# Reshaping an antibody's contacts with ribosomal protein eL31

A tryptophan on a helix, with a tyrosine and several positively charged side chains nearby, marks this site on the large ribosomal subunit protein eL31 from an unclassified Candidatus Bathyarchaeota. The binder is an antibody Fv, whose heavy (HC) and light (LC) chains are each numbered sequentially.

Target sequence: MSGEETSEERVITINLKRIWEYSGRVRAPKAVRFVREQAARHLKTNPENVKIDEELNRYIWSRGLKHPPRKVRVKAERTEEDMYVLKLAG

Starting design: VH: EVQLVQSGAEVKKPGASVKVSCKASGYTITYHRTHWVRQAPGQGLEWIGGIIPKPGLTKYRQKFQGRVTMTADTSTSTVYMELSSLRSEDTAVYYCARFGDLDDDDDPVGGFDVWGQGTLVTVSS VL: DVQVTQSPSSLSASVGDRVTITCRSSQSVDPDNGYNTLSWYLHKPGKAPQLLIYEISNRASGVPDRFSGSGSGTDFTLTISSLQPEDFATYYCMQDYAMTATFGQGTKVEIK

A model of the two together, with the target as the first chain:
């Protein structure tokens, strides 16, 4: 590990409006997956290298299966080369 | 009619555990947030934690982490809170409450819209 | 962690008075965002708490028009425009964020 610290986080705004075009029964899980995928594209890494923090997961699910947020702001914290944890930015 | 009905009062000794049940009717608990809030004598409302039965998400207030467990049985529409290593300061009325993520097609209400009747837990030596 | 502080801790008022209770959160609340929001509750001895106001300013079903909520950012207000005898109770604000609920310490309203 080069000694680069993870003290500075990137903030990414992810629009989830298209998720609302799906059946309500699938919205929250699709929103979680979409957040990982969009963040991975932004960070130029694979989705498998992007983890969702528990607080962010609870936020997306906090209004139930059918009511994910229409937009979420996330902080991407680098943990290793090409590896990230997404946290709720607020 | 949406309703939460809790189990009856409990008297416990310090060091014991208590498991309080909260049975829901009029809606399906599976994807709804159910939370637990207590009020000790002379104190305000104190949030303990919450659960969404599927996908099995829980969040506990830090002071209870390690001594509280919330579980659900969707087949009986019942949420449980178990509090272990009881102390006298755990004497309180314990409430379950639904966060108003309503059923399939209703607009959600952003607050605790349905409450159980409360369960008195007394911890005495 | 989120901190929520109410003011005052208690107050005495007469029937017909306008009563104002304030709530301050250490974390900003978005008035258009139901996923980080503030609500108000009424609690009487021997009864379960009752939701009064959700998402800052929306009255819950069956709540009289004399109750109103307002605020933005970190500062919020519950107003009772004309206090009635049945409004004697302790009032709580609560901020919900990512399944974490934080109650204020409560405001006891006593009728003179």
């Amino acid at each position: 590990m080069s000694g680069e610290e993870t003290s500075e986080e990137r903030v990414i705004t992810i629009n989830l409006k298209r998720i609302w075009e799906y059946s309500g029964r699938v919205r929250a899980p699709k929103a979680v997956r979409f957040v990982r995928e969009q963040a991975a594209r932004h960070l130029k890494t694979n989705p498998e290298n992007v983890k969702i923090d528990e607080e962010l997961n609870r936020y997306i699910w906090s209004r139930g299966l059918k009511h994910p947020p229409r937009k979420v702001r996330v902080k991407a914290e680098r943990t290793e080369e090409d590896m990230y944890v997404l946290k709720l930015a607020g | 009619e949406v309703q939460l009905v809790q189990s009856g009062a409990e008297v416990k000794k310090p060091g014991a555990s208590v498991k309080v049940s909260c049975k829901a009717s009029g809606y399906t608990i599976t994807y709804h947030r159910t939370h637990w809030v207590r009020q000790a004598p002379g104190q305000g409302l104190e949030w303990i934690g919450g659960i969404i039965p599927k996908p099995g998400l829980t969040k506990y207030r830090q002071k209870f982490q390690g001594r509280v467990t919330m579980t659900a049985d969707t087949s009986t529409s019942t949420v449980y809170m178990e509090l272990s290593s009881l102390r006298s300061e755990d004497t309180a009325v314990y409430y379950c409450a639904r966060f108003g993520d309503l059923d399939d097609d209703d607009d959600p209400v952003g607050g605790f819209d349905v409450w159980g009747q409360g369960t008195l837990v007394t911890v005495s030596s | 962690d989120v901190q929520v502080t109410q003011s005052p801790s208690s107050l005495s008022a007469s029937v017909g008075d306008r009563v104002t209770i304030t709530c301050r959160s250490s974390q900003s609340v978005d008035p258009d965002n139901g996923y980080n929001t503030l609500s108000w509750y009424l609690h009487k001895p021997g009864k379960a708490p009752q939701l009064l106001i959700y998402e800052i300013s929306n009255r819950a079903s069956g709540v009289p028009d004399r109750f109103s909520g307002s605020g933005s950012g970190t500062d919020f207000t519950l107003t009772i425009s004309s206090l009635q005898p049945e409004d004697f109770a302790t009032y709580y604000c609560m901020q919900d964020y990512a399944m974490t609920a934080t109650f204020g310490q409560g405001t006891k309203v006593e009728i003179k």

Every structure and every verdict on binding here comes from computation, not measurement.

## HC D101Y + LC Y97V + LC A98L

What happens when both third loops change at once? With HC D101Y + LC Y97V + LC A98L, the variant is a far poorer predicted binder than the start.

HC D101 has no steady contact to lose, but LC Y97 rests against target Y59 and L88, and LC A98 against target R58 and Y59. The variant cannot be placed reliably on the target, and no single swap can be blamed.

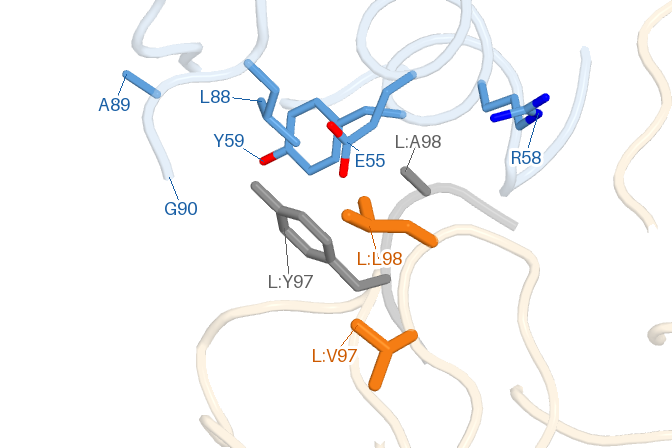
LC A98L + LC Y97V beside target R58, Y59 and L88, with old side chains in gray, new ones in orange and target residues in blue. Only one of the repeated predictions is pictured each time, with dashes for its possible hydrogen bonds; the description keeps to bonds found in a majority of the models.

## HC Y31R

Can arginine stand in for a CDR-H1 tyrosine? HC Y31R gives a far poorer predicted binder.

The tyrosine lies against target W61 and L65, and with arginine no convincing pose emerges. A flexible, charged side chain probably suits this hydrophobic patch less than a broad ring does.

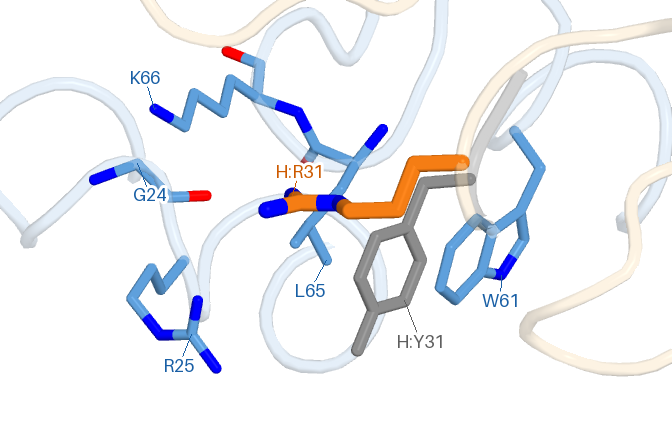
HC Y31R with target R25, W61, L65 and K66.

## LC D32L

What comes of trading a CDR-L1 aspartate for leucine? LC D32L makes a better predicted binder and becomes the running best.

The swap replaces a negative charge with hydrophobic surface. Neither residue touches the target consistently at this stage, so the contacts leave the gain unexplained.

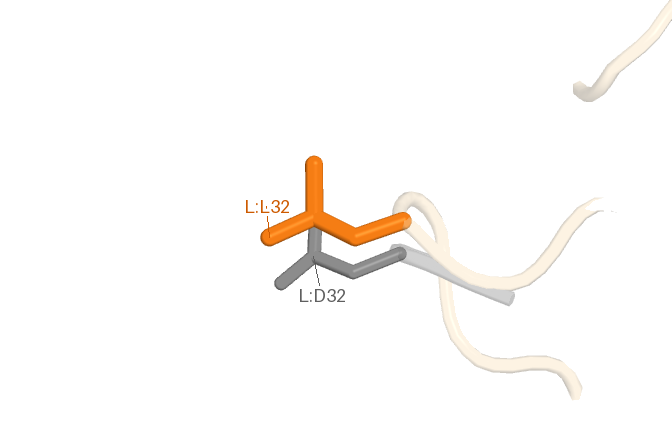
LC D32L, with no target residue near enough to draw.

## HC R33Y

How does tyrosine compare with arginine in CDR-H1? Against the new running best, HC R33Y is a much poorer predicted binder.

The arginine touches target S62 and hydrogen-bonds to its backbone, whereas the variant has no dependable pose. A stiff, bulky ring may be unable to fit here and make the same bond.

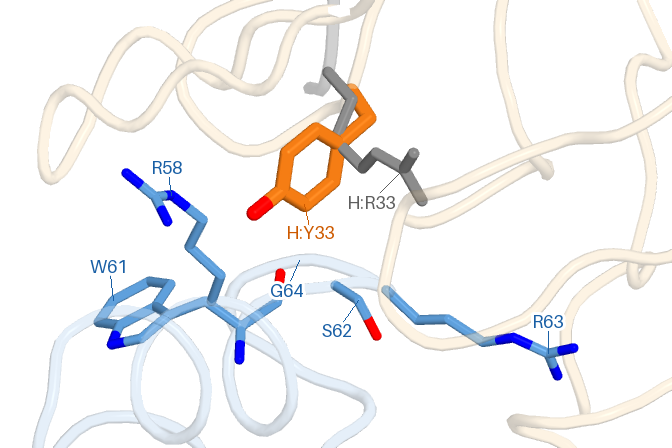
HC R33Y near target W61, S62 and R63.

## LC Y97N

Does a small polar residue suit CDR-L3? LC Y97N yields a far poorer predicted binder.

The tyrosine's ring meets target Y59 and L88, and with asparagine the placement of the antibody becomes uncertain. Because this swap comes alone, it suggests that the ring's broad packing surface matters.

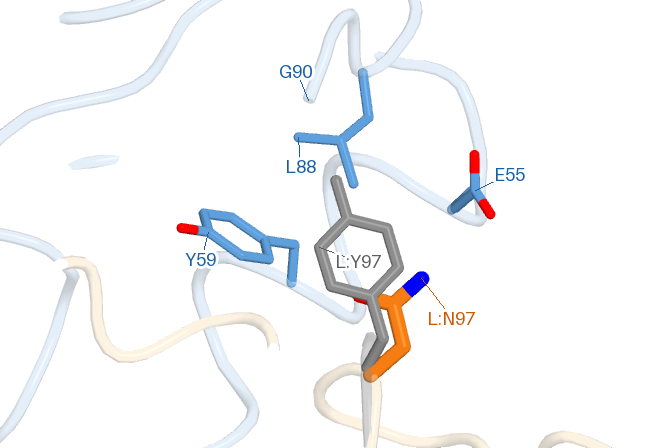
LC Y97N with target E55, Y59 and L88.

## HC P55A

What if a CDR-H2 proline becomes alanine? The HC P55A variant is a far poorer predicted binder.

The proline sits against target W61, and no reliable complex is modelled without it. Proline also restricts the backbone, so the cost could lie in packing, loop shape or both.

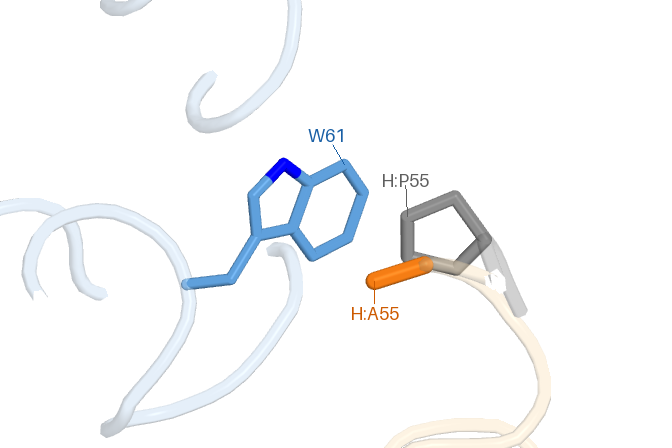
HC P55A beside target W61.

## HC P108E

Would an extra acid in CDR-H3 suit this basic site? HC P108E produces a much poorer predicted binder.

In the running best, this proline touches target H67 while its backbone hydrogen-bonds to target R63. The glutamate variant finds no trustworthy pose, suggesting that complementary charge cannot replace the proline's shape.

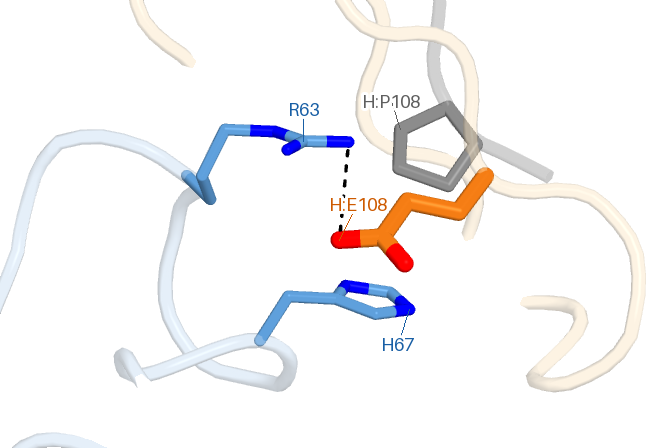
HC P108E with target R63 and H67.

## HC Y31L + HC D105V + LC Y97T

How do branched side chains fare across CDR-H1, CDR-H3 and CDR-L3? Together, HC Y31L + HC D105V + LC Y97T make a far poorer predicted binder.

The swaps remove the ring against target W61 and L65, a salt bridge to target K66, and the ring against target Y59 and L88. No clear pose remains. This agrees with the single tyrosine swaps, though the three effects cannot be separated.

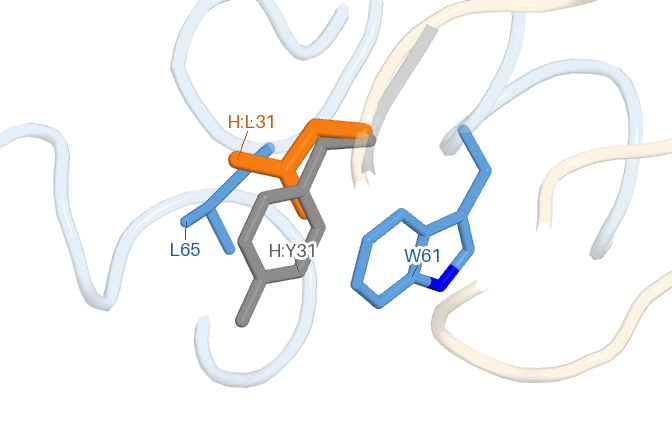
HC Y31L beside target W61 and L65.

## HC L102G

What follows from removing a CDR-H3 side chain altogether? HC L102G is a better predicted binder, and the swap joins LC D32L in the running best.

The leucine leans on target R63, while the glycine only grazes target H67. The HC D101 backbone gains a hydrogen bond to that histidine, but HC P108 loses contact with it, and HC D105 loses its salt bridge to target K66. Glycine's flexibility may let the loop settle more comfortably, although this mixed exchange does not clearly explain the gain.

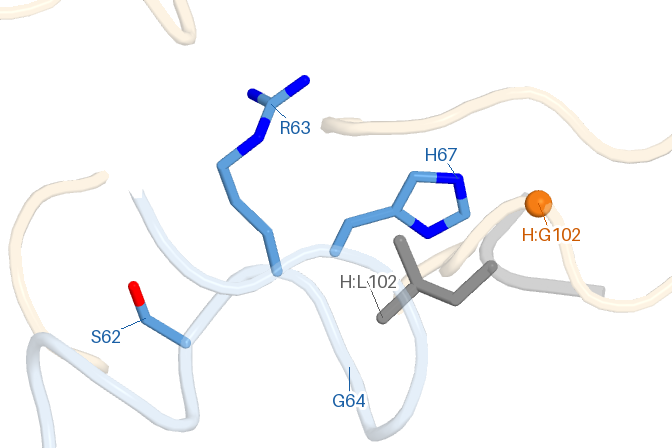
HC L102G near target R63 and H67.

## HC L57I

Does it matter where a CDR-H2 side chain branches? HC L57I turns out to be a poorer predicted binder.

Leucine touches target N57 and W61, while isoleucine keeps the tryptophan but trades N57 for target R58. Branching closer to the backbone may fit this face of the helix less well.

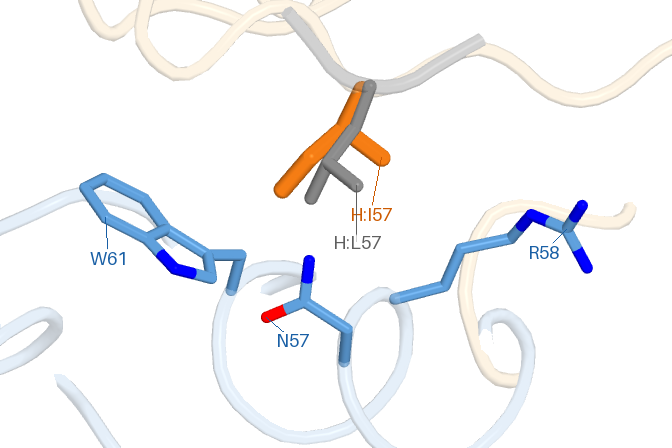
HC L57I with target N57, R58 and W61.

## HC T30D + HC H32D + HC G110F

What do two acids in CDR-H1 and a ring in CDR-H3 bring? HC T30D + HC H32D + HC G110F gives a better predicted binder, and all three swaps enter the running best.

None of the old residues contacts the target steadily, and neither do the new aspartates. The phenylalanine, however, lies against target R63 and H67. HC P108 regains its contact with that histidine as HC D101 loses its hydrogen bond to it.

Aromatic rings pack well against the flat groups of arginine and histidine, and the acids could complement the site's positive charge from a distance. Either effect may contribute.

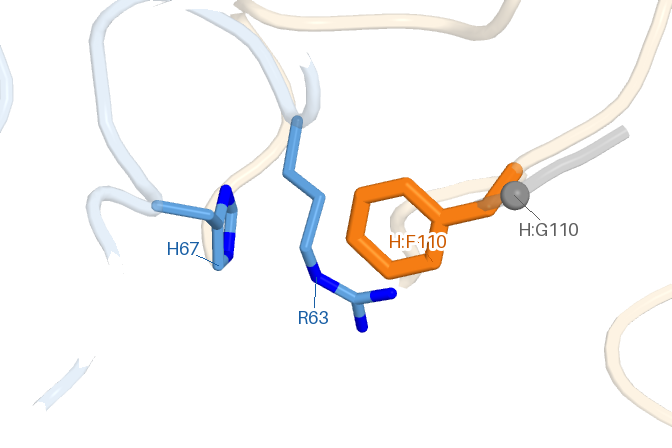
HC G110F beside target R63 and H67.

## LC Y97K

Can lysine's long chain do the work of the CDR-L3 tyrosine? With LC Y97K, the design is a far poorer predicted binder.

Lysine makes no lasting contact where the ring meets target Y59 and L88. LC D30 also lets go of target Y59, and LC L32 of target K71, although LC Y35 now reaches target Y59. Length alone appears to be no substitute for the ring.

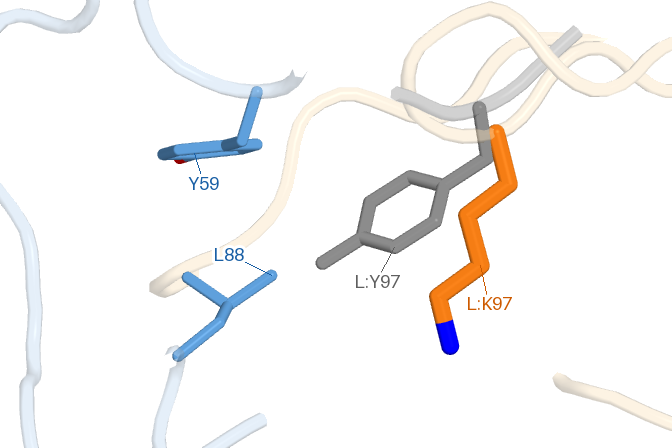
LC Y97K with target Y59 and L88.

## HC R33V + HC L57I + HC F110G

What if each heavy-chain CDR takes one swap? HC R33V + HC L57I + HC F110G is a poorer predicted binder.

Valine gives up arginine's hydrogen bond to the target S62 backbone and merely brushes target W61, S62 and G64. Isoleucine again trades target N57 for R58, and glycine loses the packing against target R63 and H67.

Elsewhere, CDR-L1 contacts with target Y59 and K71 drop away, while new ones include a salt bridge from HC D103 to target K66. Of these swaps, only HC L57I has been shown to cost something alone.

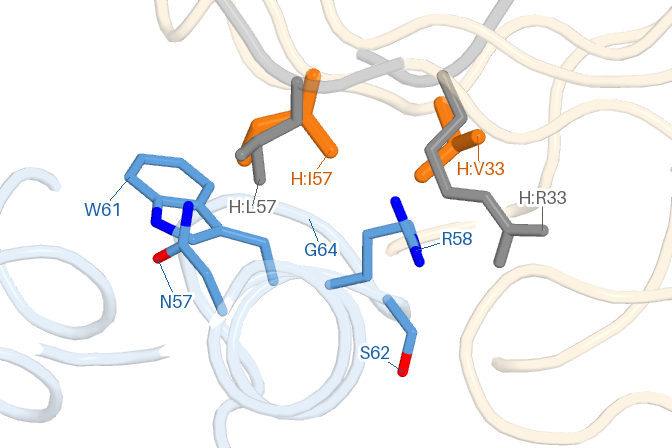
HC L57I + HC R33V near target N57, R58, W61 and S62.

## HC L57Y + LC N33M + LC M99E

How does the site respond to joint changes in CDR-H2, CDR-L1 and CDR-L3? A far poorer predicted binder results from HC L57Y + LC N33M + LC M99E.

HC Y57 touches target R58 and W61 instead of N57 and W61. LC N33 hydrogen-bonds to target Y59 and the backbone of R70 and K71, whereas methionine makes only a backbone bond to target K71 and rests against V72 and R73. LC E99 keeps its predecessor's contacts and adds a salt bridge to target R58.

The pose shifts, and HC I52 and HC P55 both leave target W61. These losses plausibly outweigh the new contacts, but cannot be pinned on one swap.

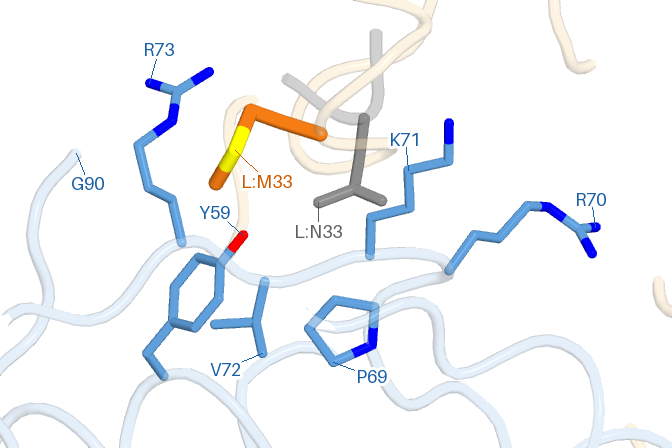
LC N33M with target Y59, R70, K71, V72 and R73.

## HC D104S

What does serine do in place of a CDR-H3 aspartate? HC D104S is about as good a predicted binder as the running best, which stays unchanged.

The aspartate only skims target K66 and H67, so its charge probably adds little. The serine's backbone hydrogen-bonds to target H67, with no evident benefit.

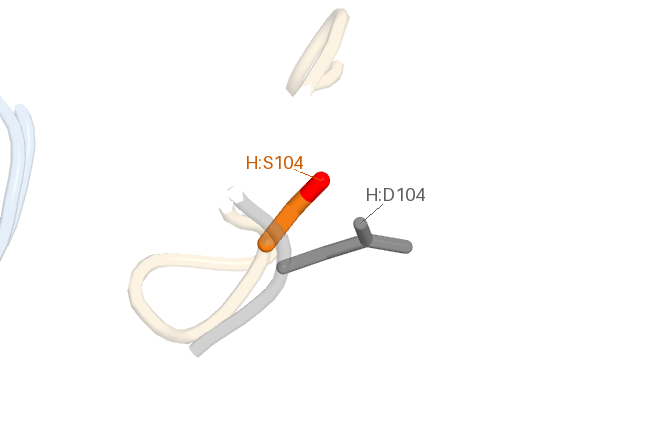
HC D104S, with no target residue close enough to show.

## The final design and what the target wants

The overall best carries HC T30D + HC H32D + HC L102G + HC G110F + LC D32L. It is a far better predicted binder than the start, with a confidently modelled interface.

Final design: VH: EVQLVQSGAEVKKPGASVKVSCKASGYTIDYDRTHWVRQAPGQGLEWIGGIIPKPGLTKYRQKFQGRVTMTADTSTSTVYMELSSLRSEDTAVYYCARFGDGDDDDDPVFGFDVWGQGTLVTVSS VL: DVQVTQSPSSLSASVGDRVTITCRSSQSVDPLNGYNTLSWYLHKPGKAPQLLIYEISNRASGVPDRFSGSGSGTDFTLTISSLQPEDFATYYCMQDYAMTATFGQGTKVEIK

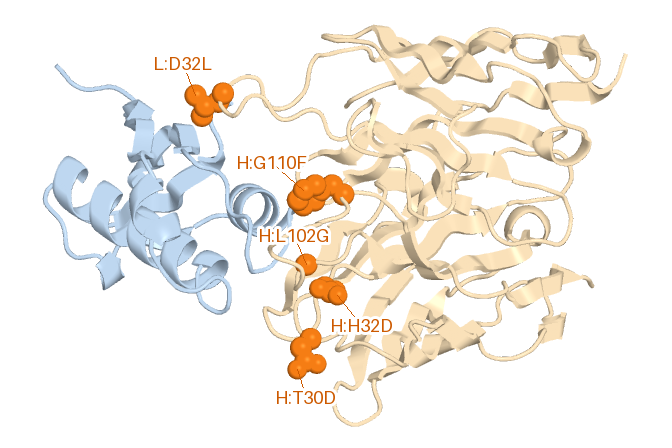
The whole final complex, with the target in pale blue, the binder in pale orange and side chains that differ from the start as orange spheres.

The predictions favor rings and hydrophobic side chains around the target's aromatic residues. HC Y31, I52, P55 and L57 surround target W61, while LC Y97 covers target Y59 and L88. They also favor keeping hydrogen-bonding side chains at HC R33, facing the target S62 backbone, and, less certainly, at LC N33.

At target R63 and H67, the favored design combines packing from HC P108 and HC F110 with a salt bridge from LC E55 to the arginine. It has glycine at HC position 102, an acid at HC position 105 paired with target K66, and leucine at LC position 32, which in the final model lies along target K71, V72 and R73.

The predictions argue against replacing the contacting tyrosines with nonaromatic residues, removing either contacting proline, or reshaping HC L57. Even on this basic surface, they give no support to adding an acid at the expense of a residue that already fits.